# Antibody loop edits against an acidic site on Q361_10911

A surface crowded with carboxylates is costly to bury, because each acid that loses water needs a polar partner in return. The site considered here, on the nucleoid-associated protein Q361_10911 of Flavobacterium croceum, posed this problem with nonpolar side chains scattered among its acids. The binder was an antibody Fv. All structures and binding outcomes below were predicted computationally, and none was measured.

Target sequence: MFGDIMGMMGKLKEAQQKIEDTKNRLHTVLIDENSHDNLVQITVTASRTIKNITIDDRLLQDKEMLEDYLITTLNKALDRAEKISETELAAVAKEGMPSIPGMDMFR

Starting design: VH: QVQLQQSGAELVKPGASVKLSCTPSGFPFELYHFQWVKQRPEQGLEWIGRILPLRGRTKYDPKFQGKATITADTSSNTAYLQLSSLTSEDTAVYYCASFRFTPEKDKPISYWGQGTTVTVSS VL: DIEMTQSPSSLGVSVGEKVTMSCKSSQNLLNSGLKKNLLAWYQQKPGQSPKLLIYWASTRASGVPDRFTGTGSGTDFTLTISSVKAEDLAVYYCQQTLETPYTFGAGTKLELK

Predicted starting complex, target first:
């Protein structure tokens, strides 16, 4: 019983380290998203940092259209980043999670 | 071919309301301004307003504030113009128009519906 | 509101003639970011919807014959038809799209003599 608890704690620590390693790697993962007509192109990291915005000059003729294109395209990019991050982190956490009595209800 | 299909002619009584529709074919709805333009018999073109479907943002000519309501339904890819408290001055053809920039040189950037005639008579 | 003034109100021409018509705005139509004058020209033939001819003051829309030429900048704009054809019988409108309301001119009616 005591050795089982210490073994579980060691595996939890390993899982925490893998989660931290994955978080650090997500800062370098690039995600490209475009508006439907490619007038706006956006690059974010999987950690949801905006790296680049490219805007076609034709959108400069209507400020509100430009705003709408930016908002929708940015939100799509950030939503994809969130899903990728959640999937990667959940997979790493599940892989390293020890079998603990009563944990089944959380799986 | 891209088309803006408008709803059919309306014969209405003074004081009533009418709702006109404009449905594009063959392209994503949110790529365009949808504008509404009025043309009274033997008269010029009057800009009513426009909607940006992505967030539903509208702008109107002040002359049509309170008269016209422009909406869009992204699930049906349809823009609407509602005219309220109709008078004989509202008897006109109403056009929807859309404007889209594209890298393809052989495609039009402006599309007009066929127009919807609204006749207001007692 | 930006006021748009077209002249003349009507023109009588013969097939093959060169035609010019004027559109003047109450404000400069240059969009500084795009570096284009936001002025469009439309053709409306009898019983038809308007058709875009020229945008950004001088850019021909797809499928528009090169006898149609837009020129001008700032507040003064001109549409030229280098050699009028019978099919060019229409009313021609200018429209500014710099700021809402996107106002039209009153139109120039082109008639055959």
């Amino acid at each position: 019983m005591f050795g089982d608890i210490m073994g579980m704690m060691g595996k939890l620590k390993e899982a925490q380290q893998k989660i931290e390693d994955t978080k650090n790697r997500l800062h370098t993962v690039l995600i490209d998203e475009n508006s439907h007509d490619n007038l706006v192109q956006i690059t974010v990291t999987a950690s949801r940092t905006i790296k680049n915005i490219t805007i076609d000059d034709r959108l400069l003729q209507d400020k509100e259209m430009l705003e709408d294109y930016l908002i929708t395209t940015l939100n799509k990019a950030l939503d994809r980043a969130e899903k990728i991050s959640e999937t990667e982190l959940a997979a790493v956490a599940k892989e390293g999670m020890p079998s603990i009595p009563g944990m089944d209800m959380f799986r | 071919q891209v088309q803006l299909q408008q709803s059919g002619a309306e014969l209405v009584k003074p004081g009533a309301s009418v709702k006109l529709s404009c449905t594009p074919s063959g392209f994503p709805f949110e790529l365009y301004h949808f504008q509404w333009v009025k043309q009274r018999p033997e008269q010029g073109l009057e800009w009513i307003g426009r909607i940006l479907p992505l967030r539903g943002r509208t702008k109107y000519d002040p002359k049509f504030q309170g008269k016209a309501t422009i909406t869009a339904d992204t699930s049906s890819n349809t823009a609407y113009l509602q005219l309220s408290s109709l008078t004989s001055e509202d008897t006109a053809v109403y056009y929807c128009a859309s404007f889209r920039f594209t890298p393809e040189k052989d495609k039009p950037i402006s599309y007009w519906g066929q127009g919807t005639t609204v006749t207001v008579s007692s | 509101d930006i006021e748009m003034t077209q002249s003349p109100s009507s023109l009588g021409v013969s097939v093959g003639e060169k035609v010019t018509m004027s559109c003047k705005s109450s404000q400069n139509l240059l969009n500084s970011g795009l570096k284009k004058n936001l002025l469009a020209w439309y053709q409306q033939k009898p019983g038809q919807s308007p058709k875009l001819l020229i945008y950004w003051a001088s850019t021909r829309a797809s499928g528009v014959p090169d006898r149609f030429t837009g020129t001008g900048s700032g507040t003064d704009f001109t549409l030229t038809i280098s050699s009028v054809k019978a099919e060019d019988l229409a009313v021609y409108y200018c429209q500014q799209t710099l700021e809402t309301p996107y106002t039209f001119g009153a139109g120039t009616k082109l008639e055959l003599k």

Residues are numbered sequentially along each chain. Initially, heavy CDR-H2 lay against the target helix carrying E64, E67 and D68, heavy CDR-H1 met the loop at target H36, and heavy CDR-H3 and the light chain approached target R58 and Q61. Each mutant was made from, and compared with, the best design so far, called the working design.

## 1. Heavy L31M/F99Y and light L34G

Heavy L31 packed on target H36 and D37, heavy F99 grazed target Q61, and light L34 rested on target D57 and Q61. Predicted binding was reduced. Heavy M31 contacted target H36 and Y69, but heavy Y99 found no stable partner and light G34 only brushed the surface. Losing the light-chain leucine's packing may have contributed.

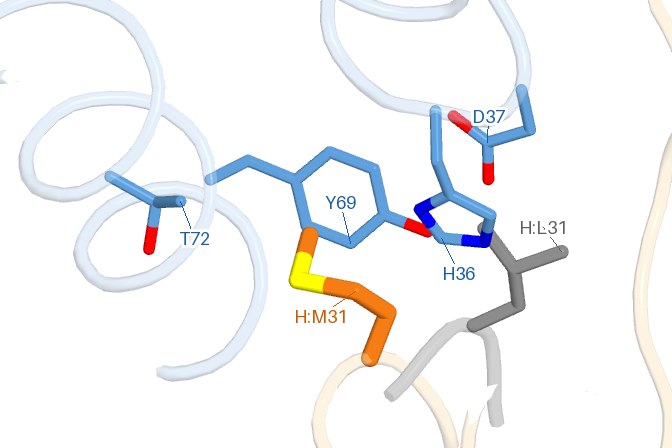
Heavy L31M near target H36, D37 and Y69, with the old side chain gray, the new one orange and target residues blue. Throughout, dashed lines are the polar contacts of just the one model drawn; a bond that most other predictions lack is treated as absent in the text.

## 2. Heavy Y32D/R50D/R55E

Heavy Y32 had no stable contact, whereas heavy R50 formed salt bridges with target D62 and E64, and heavy R55 paired with target D68 and touched I71. The mutant underperformed severely in silico. It could not be placed reliably on the target, probably because acids now faced acids.

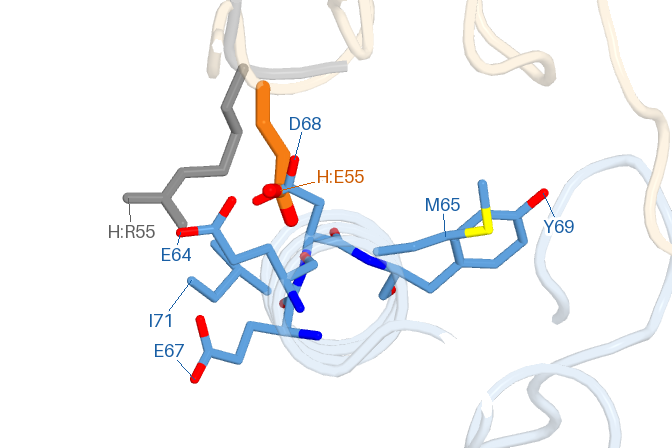
Heavy R55E laid onto the earlier pose, near target E64, E67, D68 and I71.

## 3. Heavy L31I/L52V and light G33M

Heavy L31 lay on target H36 and D37, heavy L52 covered target E64 and M65, and light G33 skimmed target L60. Predicted binding was sharply reduced, and no dependable complex emerged. Valine may have been too short to reach target M65, although the other edits could equally have been responsible.

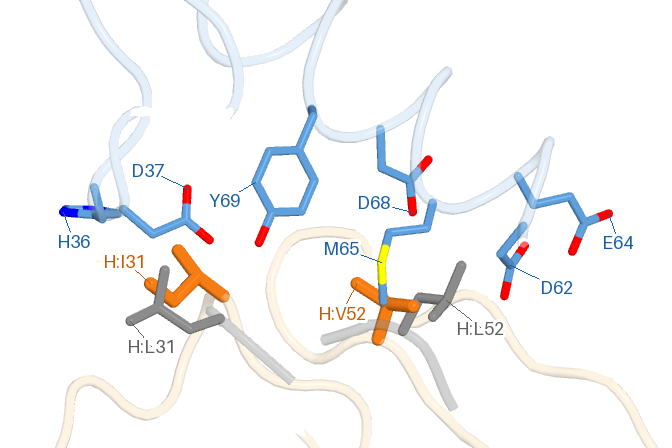
Heavy L31I/L52V laid onto the earlier pose, near target H36, D37, E64 and M65.

## 4. Heavy R55V/K59R and light L34H

Heavy R55 and K59 paired with target D68 and E64, respectively, and light L34 contacted target D57 and Q61. This combination greatly underperformed the working design in silico. Its orientation on the target was unresolved. Valine cannot form the salt bridge made by heavy R55, a plausible part of the loss.

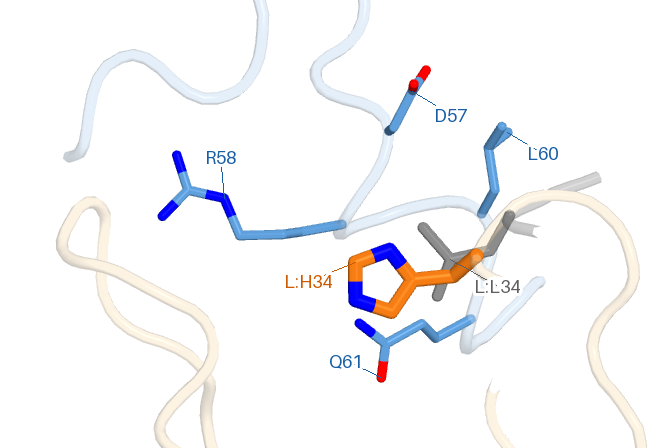
Light L34H near target D57, R58, L60 and Q61.

## 5. Heavy L54E and light L34E

Heavy L54 packed against target D68, Y69 and T72, and light L34 against target D57 and Q61. A large reduction in predicted binding followed, with no credible binding geometry. Each glutamate replaced a leucine beside a target aspartate, so repulsion was a likely cause.

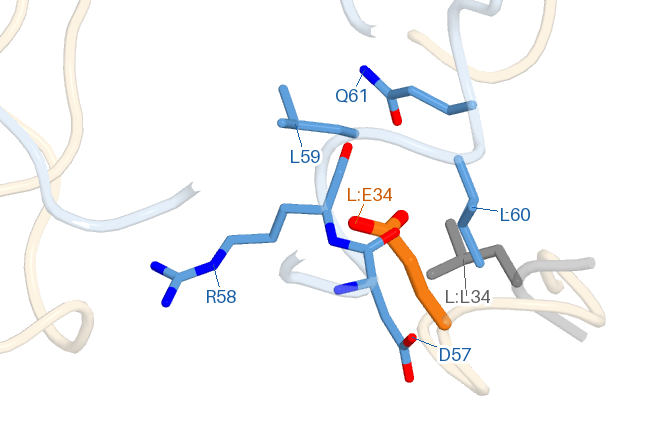
Light L34E near target D57, R58 and Q61.

## 6. Heavy L54Y and light N31E/L34Y

The same two leucines were edited along with light N31, which hydrogen-bonded to the backbone of target L60. In silico, the mutant underperformed. Heavy Y54 packed on target D68, I71 and T72, and light Y34 on target D57 and R58. However, light E31 lost the hydrogen bond and heavy K59 its salt bridge, which the new packing apparently did not offset.

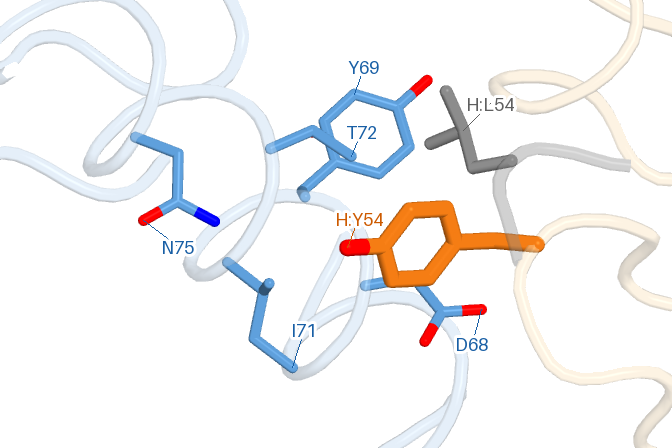
Heavy L54Y near target D68, Y69, I71 and T72.

## 7. Heavy E30S/L52M/F101L

Heavy E30 hydrogen-bonded to target H36, heavy L52 covered target E64 and M65, and heavy F101 lay against target R58 and Q61. Predicted binding was essentially unchanged. Heavy S30 disengaged, heavy M52 kept the leucine's partners, and heavy L101 contacted target L39 and R58. The hydrogen bond seemed dispensable, and methionine apparently had enough reach to replace leucine.

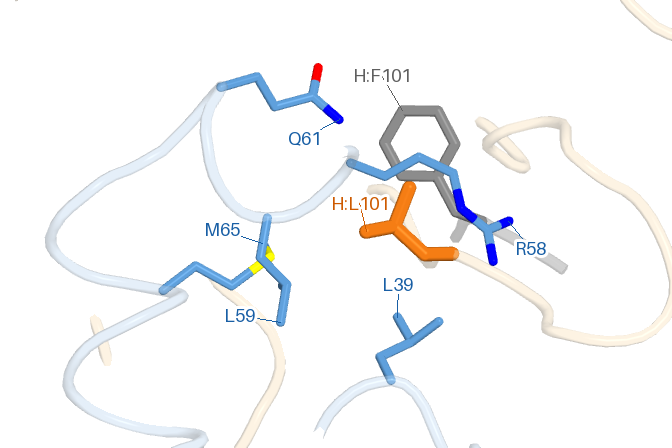
Heavy F101L near target L39, R58 and Q61.

## 8. Heavy L31P/Y32P/F101Y

Heavy L31 touched target H36 and D37, heavy Y32 had no stable partner, and heavy F101 met target R58 and Q61. The mutant outperformed the working design in silico and replaced it.

Heavy P31 packed on target D68 and Y69, heavy P32 remained unengaged, and heavy Y101 lay on target L39 and R58. Heavy R55 gained a salt bridge to target E67 and a hydrogen bond to the E64 backbone, while heavy R57 lost its bridges to E67 and D68, and heavy K59 its bridge to E64. The prolines may have stiffened CDR-H1 in a favorable shape, but no edit was tested alone.

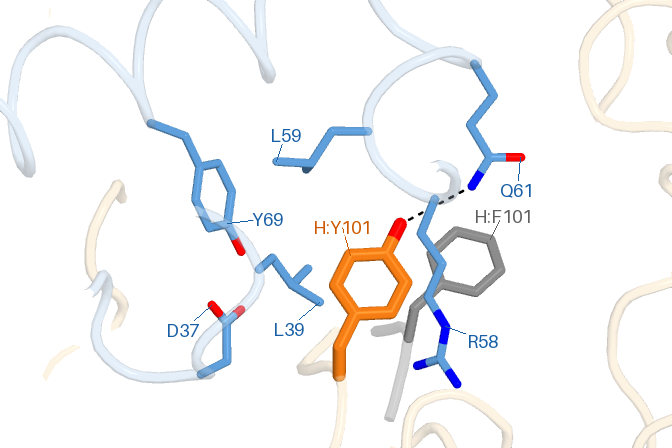
Heavy F101Y near target L39, R58 and Q61.

## 9. Heavy R55N/R100Y

Heavy R55 now engaged target E64, E67, D68 and I71, and heavy R100 hydrogen-bonded to target H36. Predicted binding was greatly reduced. Heavy N55 made only a hydrogen bond to target D68, and heavy Y100 had no lasting contact. A short, neutral amide probably could not replace arginine's reach and charge.

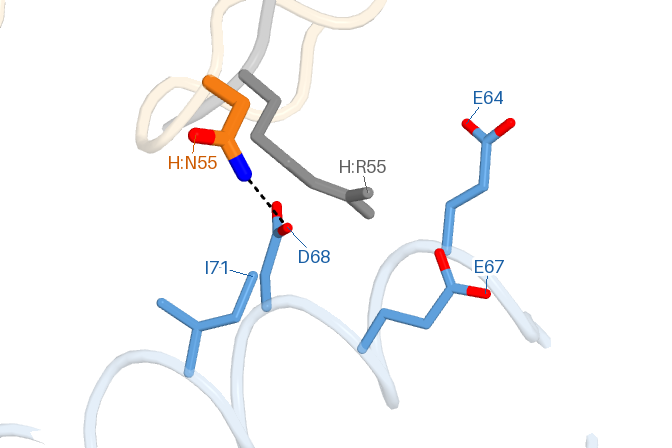
Heavy R55N near target E64, E67, D68 and I71.

## 10. Heavy R57K/P108L

Heavy R57 packed on target E64 and formed a salt bridge with it, while heavy P108 made no stable contact. Predicted binding was improved, and both edits were carried forward.

Heavy K57 kept the packing without the salt bridge, and heavy L108 did not engage the target, so these contacts did not explain the gain. Elsewhere, heavy F29 settled on target H36, heavy P32 replaced P31 against target Y69, and the heavy P103 backbone hydrogen-bonded to target N38. The benefit may have come indirectly, through loop shape.

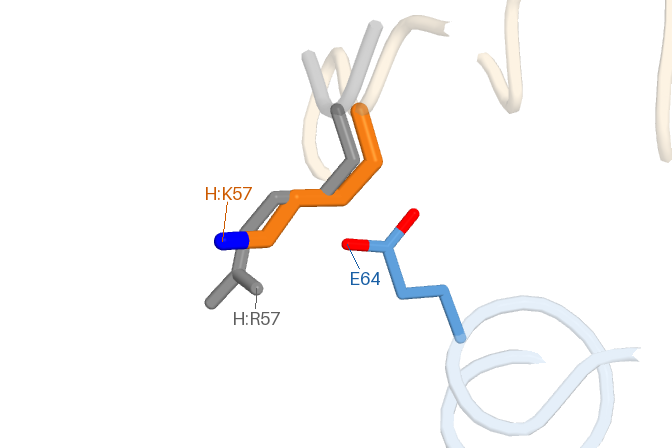
Heavy R57K beside target E64.

## 11. Heavy K105N and light N31H/G33K

Heavy K105 touched target N38 and L39, paired with D56 and made a backbone hydrogen bond to R58, whose like charge lay close. Light N31 and G33 grazed target Q61 and D57, respectively. The mutant performed comparably in silico and was not adopted.

Heavy N105 disengaged and light H31 remained peripheral, but light K33 packed on target L60 and heavy D106 paired with target R58. These gains, with relief of the repulsion, may have balanced the losses.

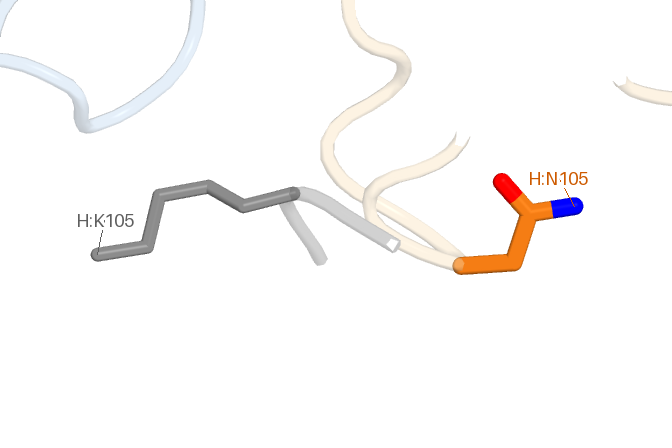
Heavy K105N, with the old binder laid onto the new pose and no target residue close enough to draw.

## 12. Heavy H33F/P103L and light L38G

Heavy H33 rested on target M65, heavy P103 made its backbone hydrogen bond to target N38, and light L38 brushed target Q61. These edits reduced predicted binding. Heavy F33 still met target M65, light G38 lost contact, and heavy L103 packed on target D37 and N38 without the hydrogen bond. Removing the proline may have loosened CDR-H3.

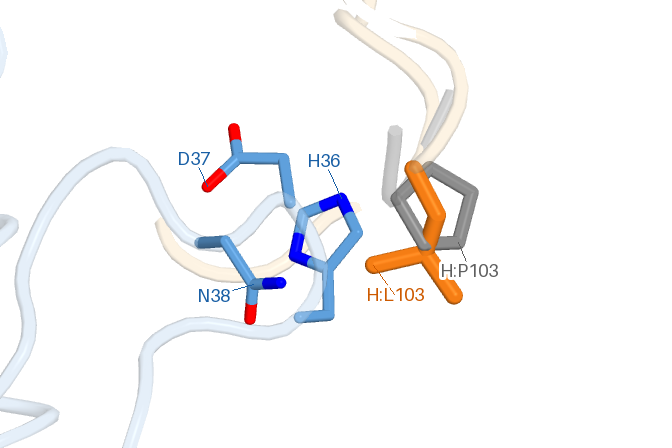
Heavy P103L near target H36, D37 and N38.

## 13. Heavy R55P/Y101R and light L98Y

Heavy R55 bridged target E67 and D68, heavy Y101 lay on target L39 and R58, and light L98 grazed target Q61. The mutant underperformed by a wide margin in silico, and its placement was uncertain. Proline could not supply the salt bridges, and the new arginine may have been repelled by target R58.

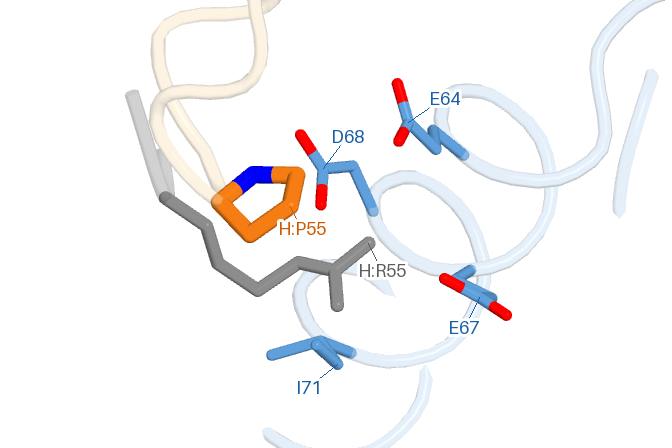
Heavy R55P laid onto the earlier pose, near target E64, E67, D68 and I71.

## 14. Heavy F29D and light L38D

Heavy F29 packed on target H36, and light L38 lay at the edge of target Q61. Predicted binding was strongly reduced. Both aspartates kept those partners, but heavy P103 lost its hydrogen bond and heavy K105 its packing on target N38 and L39. Added negative charge near an acidic surface, or the loss of nonpolar support for the loops, may have been responsible.

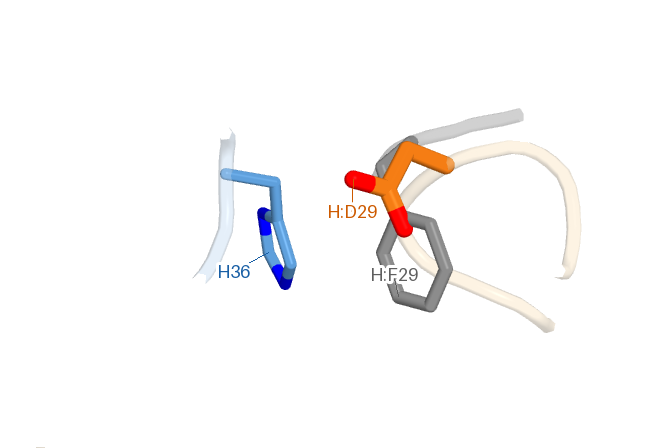
Heavy F29D beside target H36.

## The final design and what the predictions favor

The best design was mutant 10, carrying heavy L31P/Y32P/R57K/F101Y/P108L and the original light chain. It far outperformed the starting design in silico, with a confidently modelled interface.

Final design: VH: QVQLQQSGAELVKPGASVKLSCTPSGFPFEPPHFQWVKQRPEQGLEWIGRILPLRGKTKYDPKFQGKATITADTSSNTAYLQLSSLTSEDTAVYYCASFRYTPEKDKLISYWGQGTTVTVSS VL: DIEMTQSPSSLGVSVGEKVTMSCKSSQNLLNSGLKKNLLAWYQQKPGQSPKLLIYWASTRASGVPDRFTGTGSGTDFTLTISSVKAEDLAVYYCQQTLETPYTFGAGTKLELK

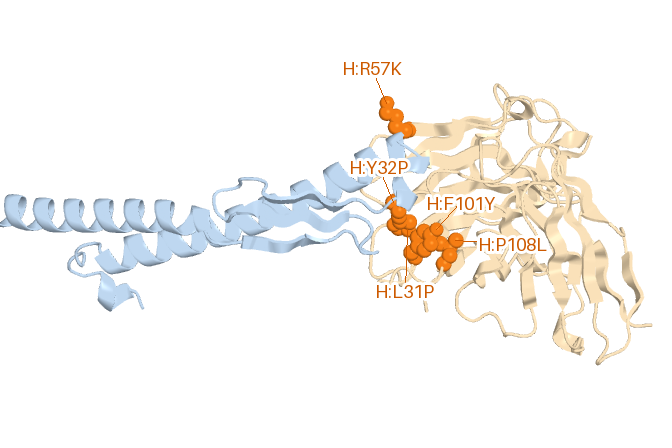
The final complex, with the target pale blue, the binder pale orange and side chains that differ from the start as orange spheres.

The predictions favor long, positive side chains facing the target's acids: heavy R55 at E67 and D68, and heavy R50 at D62 and E64. Every mutant that replaced heavy R55 showed a large predicted loss, although each carried other edits. Salt bridges from heavy positions 57 and 59 appeared dispensable.

Around these charges, the models favor nonpolar packing: leucine or methionine at heavy 52 over target M65, leucine at heavy 54 beside target I71, phenylalanine at heavy 29 on target H36, and leucine at light 34 against target D57 and R58. Heavy 101 suits an uncharged aromatic or aliphatic residue near target L39 and R58. Prolines at heavy 31, 32 and 103 may help by holding the loops in shape.

The predictions argue against removing the CDR-H2 arginines at heavy 50 and 55, and against adding acids at this interface, since every mutant that introduced aspartate or glutamate underperformed in silico.